Mutating a minibinder against a Sciscionella single-stranded DNA-binding protein

Target, single-stranded DNA-binding protein from Sciscionella: MNQTVLTVVGNVATDPVLRKTAEQIPVANFRLASTERRFDKELGQWVDGDTLFIAVTSWRKLAERVGETLRTGDPVVVTGKIVTKSFEHEGNMRTVTEMTGYAIGPNIARCSVTVRRANHELEPVEWVPEVAA

Starting binder: MDPADQSPENKARVANAAERAGFRGEDLELFKARFAYGSRWAKEHDPEAYEEVRELLERLEATEDPRERRRIANRIMPYTWILVKEALASQ

Predicted structure:
């Protein structure tokens, strides 16, 4: 009911780790960095502002695609839920806030991308909605 | 060495490896906690993951190049976090 969903625009900060769980479910994890840009009036130029670092976990087919596709530096857009998980270690509660990615893609404002479509014939659509850009 | 071993010597070994990779303060404490928790679970439940974590730690310890140390540490961190999450899900 009360999931927190957000979209983060940034760059892959670490190469994804892809593995299968003991139950053979694919899972991938990488860190995402999102650095704000602000205009510095005294310098007359854009400079880096605050940076958000957050771990992104993906599962199953998305995890496999993440592992095959993404590398450190890649510009990405990630939409997913954010959650804080915790575990106890030596009497101390440790917490980690991460995203579970629902959709992950290259930020095509920052790179060139070639999309390979599924290898099947597409059926004609009855109509294509015309929407304002 | 056994990454699941919680002896003071082994804990110091893990801490030193993380410090050499640039981990400090809360980041260092989290590295140590995730490593200990995840490797302990893996030793009992996922022998292949346990061996991978052990090999990564050994590589991190053996590497003198700061950039390579950081790259290896950046692989250990998510790997052990996945193991912690698997352990939590199994409870």
């Amino acid at each position: 009911m009360n999931q927190t969903v957000l979209t983060v625009v940034g760059n892959v900060a670490t190469d994804p780790v892809l593995r299968k769980t003991a139950e053979q479910i694919p899972v991938a994890n990488f860190r995402l960095a999102s650095t704000e840009r602000r205009f510095d009036k005294e310098l007359g130029q854009w400079v880096d502002g605050d940076t958000l670092f957050i771990a992104v976990t993906s599962w199953r087919k998305l995890a496999e695609r993440v592992g095959e596709t993404l590398r450190t530096g890649d510009p990405v857009v990630v939409t997913g839920k954010i959650v804080t998980k915790s575990f106890e270690h030596e009497g101390n509660m440790r917490t980690v806030t991460e995203m579970t990615g629902y959709a992950i893609g290259p930020n095509i404002a920052r790179c060139s991308v070639t999309v390979r479509r599924a290898n099947h014939e597409l059926e004609p659509v009855e109509w294509v909605p015309e929407v304002a850009a | 060495m056994d990454p699941a071993d919680q002896s003071p010597e082994n804990k110091a070994r893990v801490a030193n490896a993380a410090e050499r990779a640039g981990f400090r303060g809360e980041d260092l404490e989290l590295f140590k906690a995730r490593f200990a928790y995840g490797s302990r679970w893996a030793k009992e439940h996922d022998p292949e993951a346990y061996e991978e974590v052990r090999e990564l730690l050994e590589r991190l310890e053996a590497t003198e190049d700061p950039r390579e140390r950081r790259r290896i540490a950046n692989r250990i961190m998510p790997y052990t976090w996945i193991l912690v999450k698997e352990a939590l899900a199994s409870q």

All structures and outcomes here were computed by a prediction model, not measured, so real binding may differ.

Variant 1. With R34V, affinity was predicted to increase. Binder position 34, in helix 2, packed against target F87 both as arginine and as valine, although binder L30 lost touch with that ring and W81 stopped packing on target E98. A compact hydrophobic group may suit the aromatic surface better than a long charged one. R34V became part of the baseline.

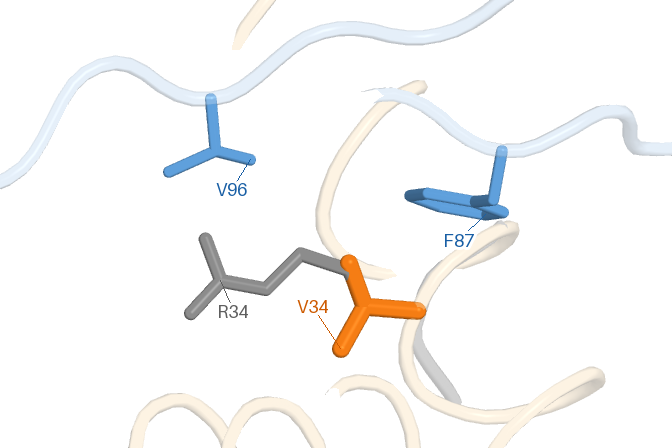
R34V beside target F87 and V96, with the old side chain in gray, the new one in orange and target residues in blue. These views use one predicted model apiece and draw its polar contacts as dashes; the description keeps to bonds found in a majority of the models.

Variant 2. The A33Q variant's modelled affinity was far lower than the baseline's. The alanine in helix 2 had nestled against target F87, H89 and R94. Glutamine gave no reliable pose to inspect, but a longer, neutral polar side chain may have been hard to accommodate there. A33 stayed.

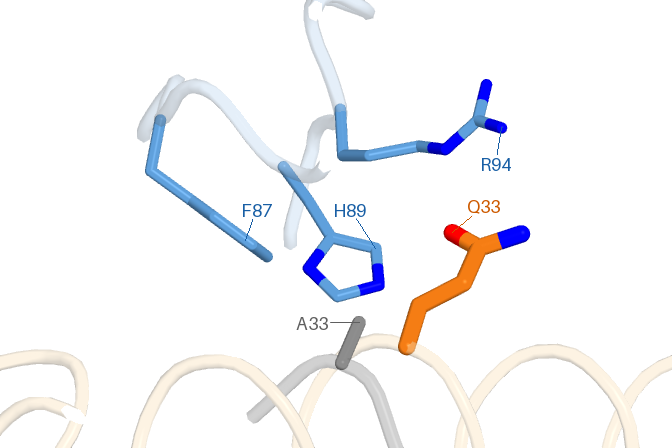
A33Q with target F87, H89 and R94.

Variant 3. Predicted binding after A36E was about the same. The helix 2 alanine had only grazed target H89, while glutamate packed against it and formed a hydrogen bond. It also sat near target E90, so repulsion between the acids may have cancelled the benefit. The mutation was not kept.

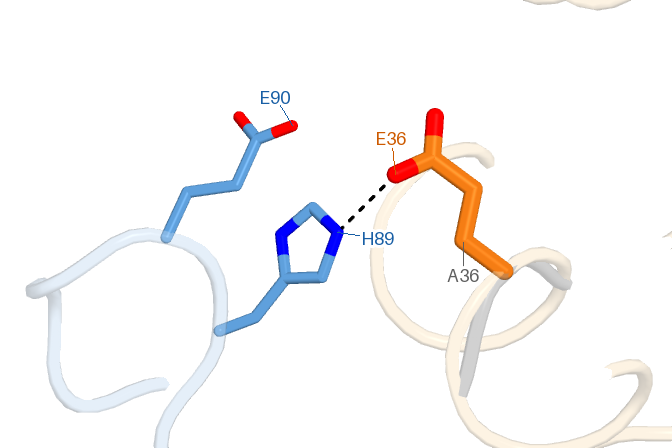
A36E near target H89 and E90.

Variant 4. With R75K+E86R, expected affinity fell sharply. In helix 4, R75 had rested on target V17, while E86 had formed a salt bridge with target R19, packed on T21 and hydrogen-bonded to the A22 backbone. The model could not place this variant confidently. Putting a positive charge opposite R19 was a plausible cause, but the pair could not separate the mutations, and both were dropped.

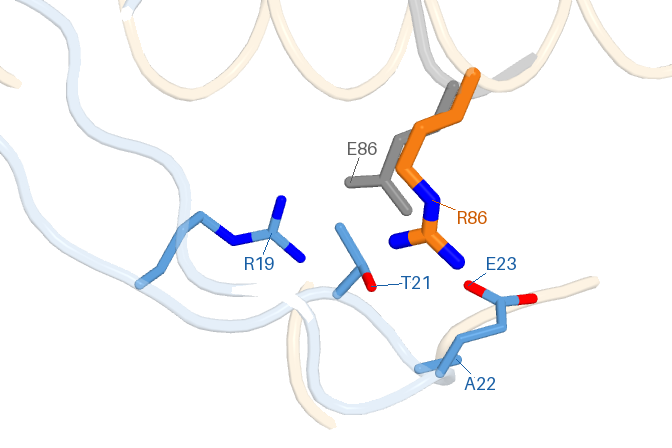
E86R with target R19, T21, A22 and E23.

Variant 5. Compared with the baseline, W81K had much lower predicted affinity. The helix 4 tryptophan had covered target K85, F87 and V96 and hydrogen-bonded to E98. Lysine could in principle pair with that acid, but no dependable pose emerged, which suggested that the broad ring mattered more than a complementary charge. W81 stayed.

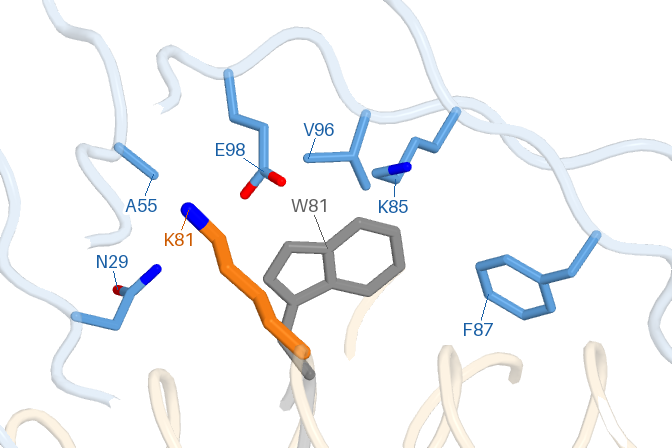
W81K, laid onto the earlier design's pose, with target K85, F87, V96 and E98.

Variant 6. Computed binding after K11L+A33V was far weaker. In helix 1, leucine gave up the lysine's salt bridge with target E90 and hardly reached it. V33 kept the alanine's partners, but binder V34 came off target F87, R75 left V17, and W81 shifted from target K85 toward A55 and E98. The lost charge, the extra bulk or both could have been responsible, and neither mutation was kept.

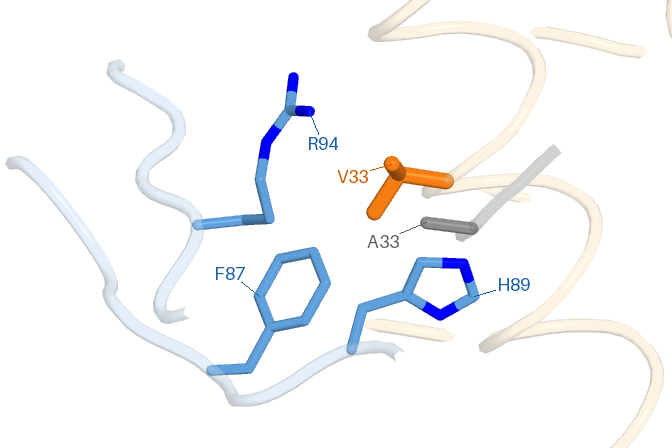
A33V against target F87, H89 and R94.

Variant 7. With K11A, affinity was predicted to decrease. Alanine made no lasting contact with the target, so the salt bridge to E90 was gone, and binder W81 regaining its packing on target E98 evidently did not compensate. This pointed to a real contribution from the helix 1 charge pair, and K11 stayed.

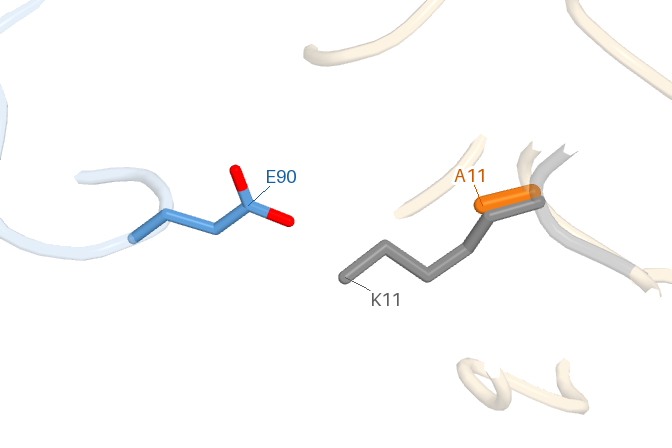
K11A opposite target E90.

Variant 8. The V34Y+K85L variant's expected affinity was far below the baseline's. V34 had packed on target F87. Binder K85, in helix 4, had hydrogen-bonded to target T57, formed a salt bridge with E98 and packed on the target's own K85. Without a trustworthy pose, crowding by tyrosine could not be distinguished from the loss of the lysine's polar contacts. The pair was discarded.

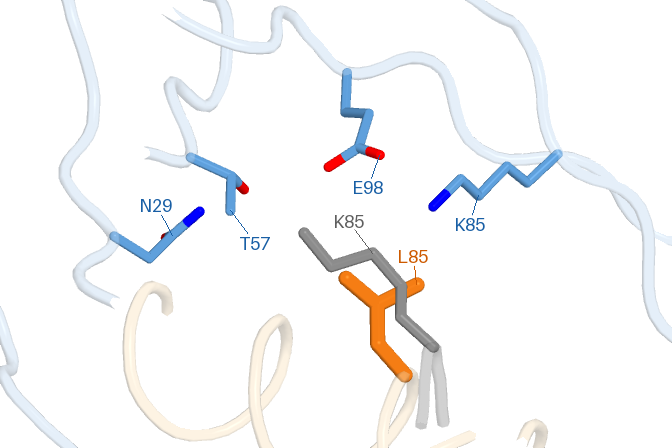
Binder K85L with target N29, T57, K85 and E98.

Variant 9. Modelled binding after E86K was much weaker. The variant had no convincing pose, but the mutation replaced the acid paired with target R19 by a like charge. Any attraction to the nearby target E23 apparently could not make up for that. E86 stayed.

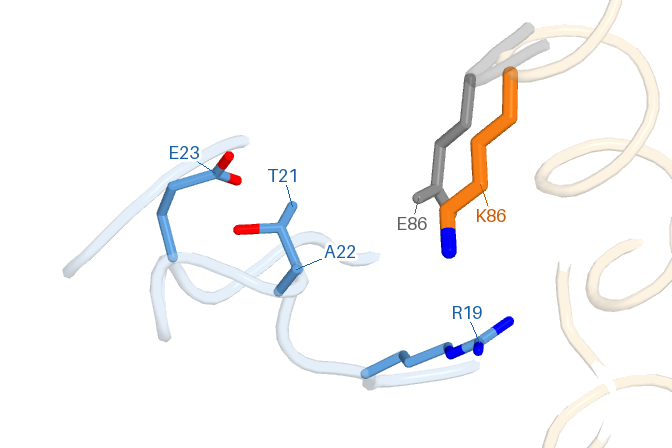
E86K with target R19, T21, A22 and E23.

Variant 10. With I82D, predicted affinity went down. The helix 4 isoleucine had packed on target R19, V27 and N29. Aspartate still touched R19 and V27 and hydrogen-bonded to N29, but formed no salt bridge with the arginine. Burying a charge in place of a hydrophobic group probably cost more than the hydrogen bond returned, and I82 stayed.

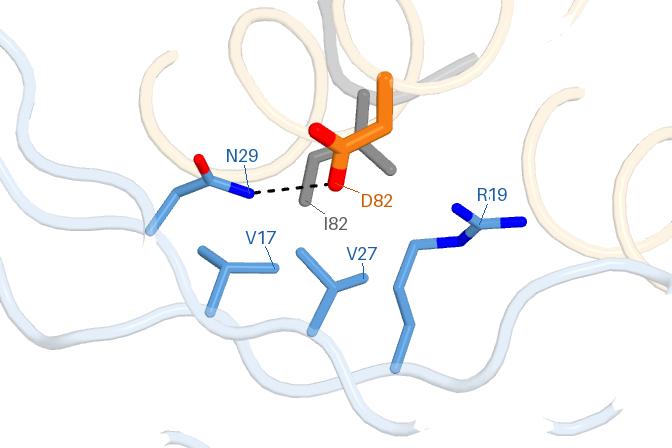
I82D among target V17, R19, V27 and N29.

Variant 11. On its own, E86R had far lower computed affinity than the baseline. As with lysine, the pose was uncertain, consistent with a clash of charges at target R19. This mutation alone was therefore enough to account for variant 4, leaving the effect of R75K unknown. It was rejected.

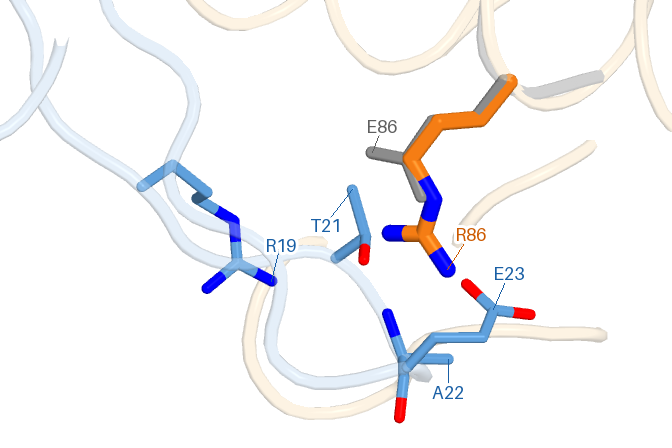
E86R with target R19, T21, A22 and E23.

Variant 12. Expected binding after K11L+W81F was far weaker. L11 again lacked the salt bridge to target E90. Phenylalanine could not supply the tryptophan's hydrogen bond to target E98, and it packed on N29, A55, V96 and E98, away from F87 and K85. Binder V34 and R75 also lost their packing. Since K11L was shared with variant 6, the damage could not be assigned to W81F alone. Both mutations were dropped.

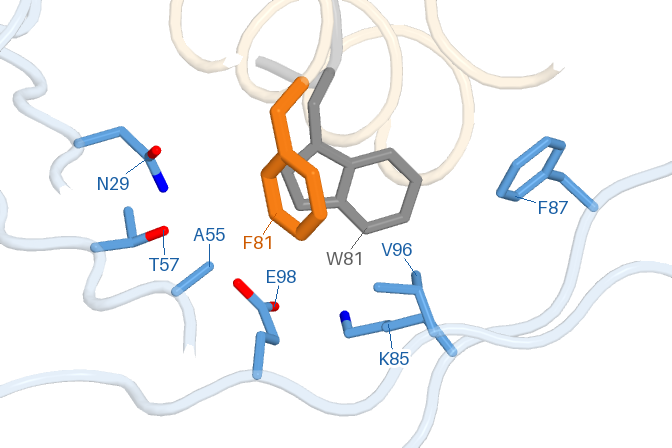
W81F with target N29, A55, K85, F87, V96 and E98.

Variant 13. With R75Y+P78Q, affinity was predicted to rise. Both sites lay in helix 4, and tyrosine took over the arginine's packing on target V17. Glutamine kept the proline's contacts with target V17 and N29, and added hydrogen bonds to T14 and the backbones of D15 and N29. Binder W81 also packed on target E98 again. Satisfying those polar groups was a plausible source of the gain, though neither mutation was tested alone. Both joined the baseline.

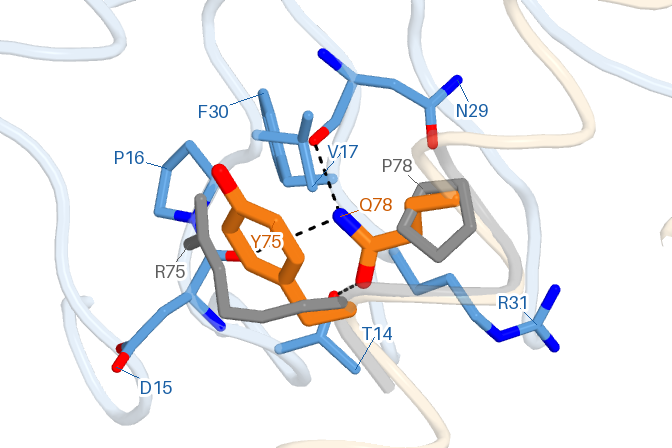
P78Q and R75Y with target T14, D15, V17 and N29.

Variant 14. The L30P variant's modelled affinity was lower than the new baseline's. The helix 2 leucine had packed on target V96, whereas proline made no consistent contact, and binder Y79 lost a hydrogen bond to target R19. Proline probably removed useful hydrophobic surface and may also have disturbed the helix. L30 stayed.

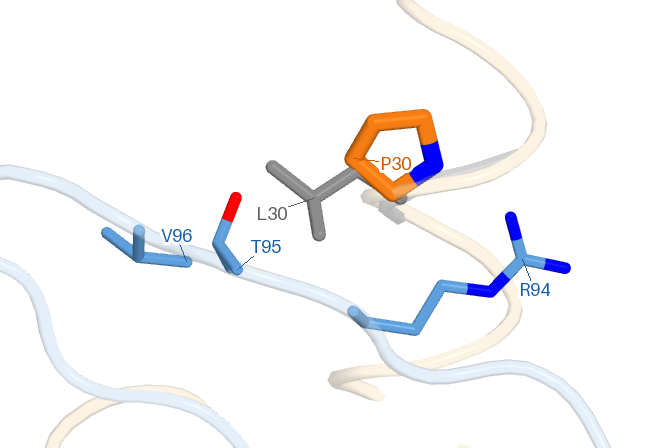
L30P near target R94, T95 and V96.

Variant 15. Predicted binding after E86N was much weaker. Asparagine still touched target T21 but lost the salt bridge with R19 and the hydrogen bond to the A22 backbone. Binder Q78 also lost its bond to the target N29 backbone. Since a neutral residue fared badly too, the losses at position 86 seemed to reflect a need for the acid as well as any repulsion. E86 stayed.

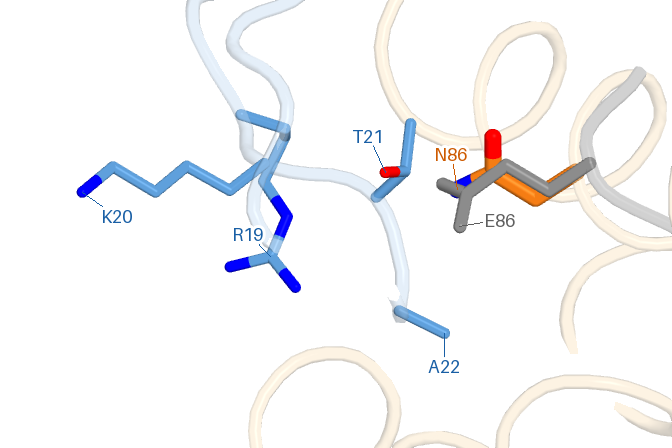
E86N with target R19, K20, T21 and A22.

Variant 16. With A49L, computed affinity dropped steeply. The helix 3 alanine had only brushed target R19, and leucine packed against it. Meanwhile, R19 lost its salt bridge with binder loop residue D46 and its hydrogen bond with binder Y79. The added bulk seemingly displaced the arginine from better partners, so A49 stayed.

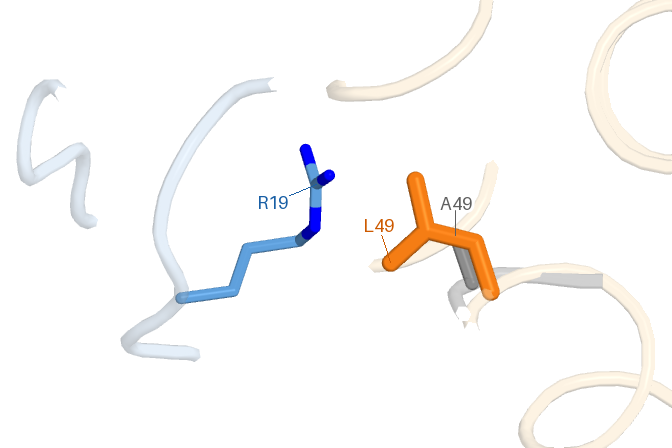
A49L beside target R19.

Variant 17. Relative to the baseline, R71E had lower predicted affinity. The helix 4 arginine had made only marginal contact with target D15, and glutamate made none that persisted. The contacts explained little here, though longer-range repulsion from D15 was possible. R71 stayed.

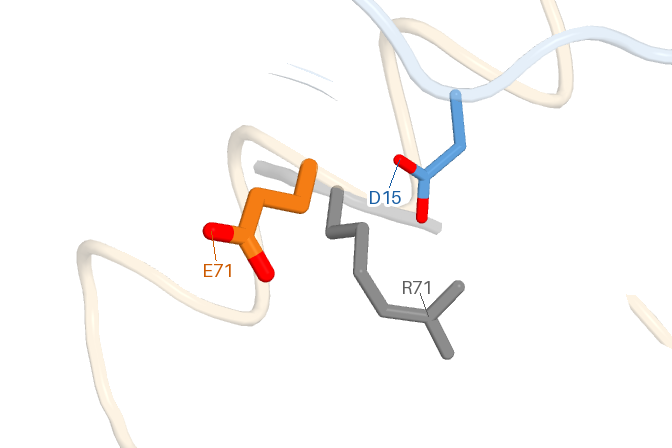
R71E near target D15.

Variant 18. Modelled binding after A33E+Q78T was weaker. E33 formed a salt bridge with target R94 and kept packing on F87, but lost H89. The shorter T78 still packed on target V17 and N29, without the glutamine's hydrogen bonds to T14, D15 and N29. Their loss may have outweighed the new salt bridge, although either mutation could have contributed. Neither was kept.

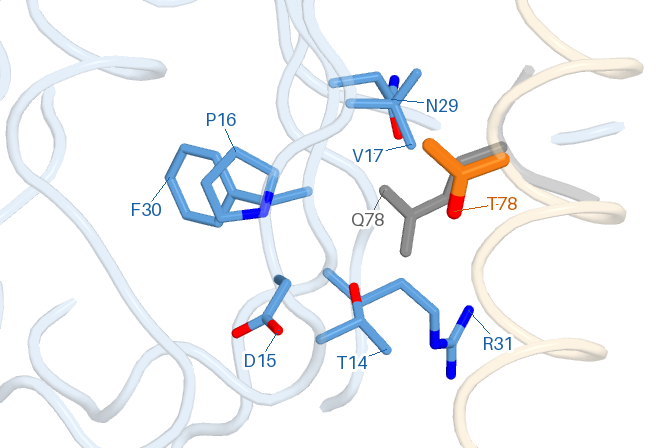
Q78T with target T14, D15, V17 and N29.

Variant 19. With K85L, affinity was predicted to increase. Leucine packed on target T57, K85 and E98, giving up the lysine's hydrogen bond and salt bridge. Binder E86 also lost its bond to the target A22 backbone, and binder L88 left F87. Hydrophobic packing, without a positive charge beside the target's own K85, may have repaid those losses. This cast suspicion on V34Y in variant 8, although the baseline had changed since. K85L was kept.

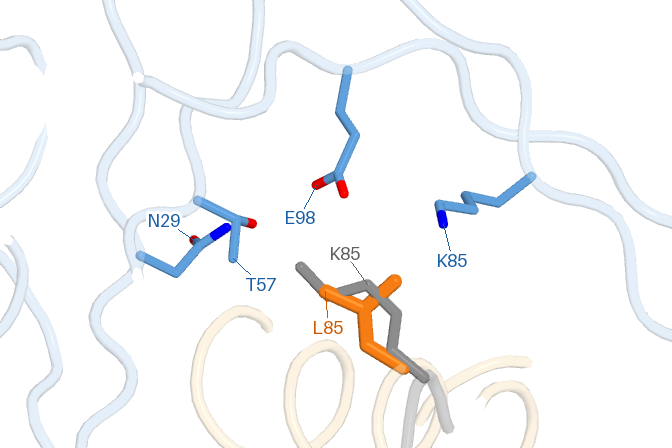
Binder K85L with target N29, T57, K85 and E98.

The best design carried R34V+R75Y+P78Q+K85L, with far stronger predicted binding than the start and a confidently modelled interface.

Final binder: MDPADQSPENKARVANAAERAGFRGEDLELFKAVFAYGSRWAKEHDPEAYEEVRELLERLEATEDPRERRRIANYIMQYTWILVLEALASQ

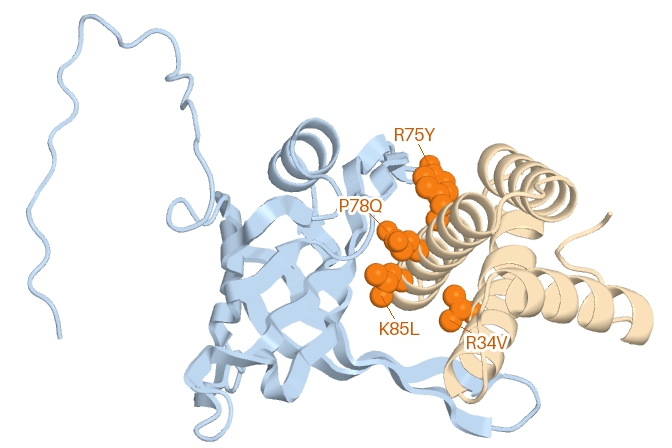
The whole final complex, with the target in pale blue, the binder in pale orange and side chains that differ from the start as orange spheres.

The predictions favored helices 2 and 4 lying across the target's strands with mostly hydrophobic side chains. Around target F87 and V96, that meant binder L30, a small A33, a compact V34 and the broad W81, whose ring also hydrogen-bonded to target E98. Binder Y37 and V84 packed there too but were never varied. Along the rest of helix 4, the model preferred I82 against target V27 and L85 against T57, K85 and E98. It also favored Y75 on target V17 together with Q78, long enough to hydrogen-bond to T14 and the nearby backbone.

Among charges, the predictions most strongly favored an acid at binder position 86 for target R19, with a small residue at 49 leaving that arginine free to reach binder D46 and Y79. They also favored K11 opposite target E90 and arginine over glutamate at 71. They disfavored a basic or neutral replacement at 86, aspartate at 82, lysine at 81 and proline at 30, and no variant with a larger residue at 33 helped. New contacts did not reliably improve predicted binding when they came beside a like charge or at the expense of existing ones.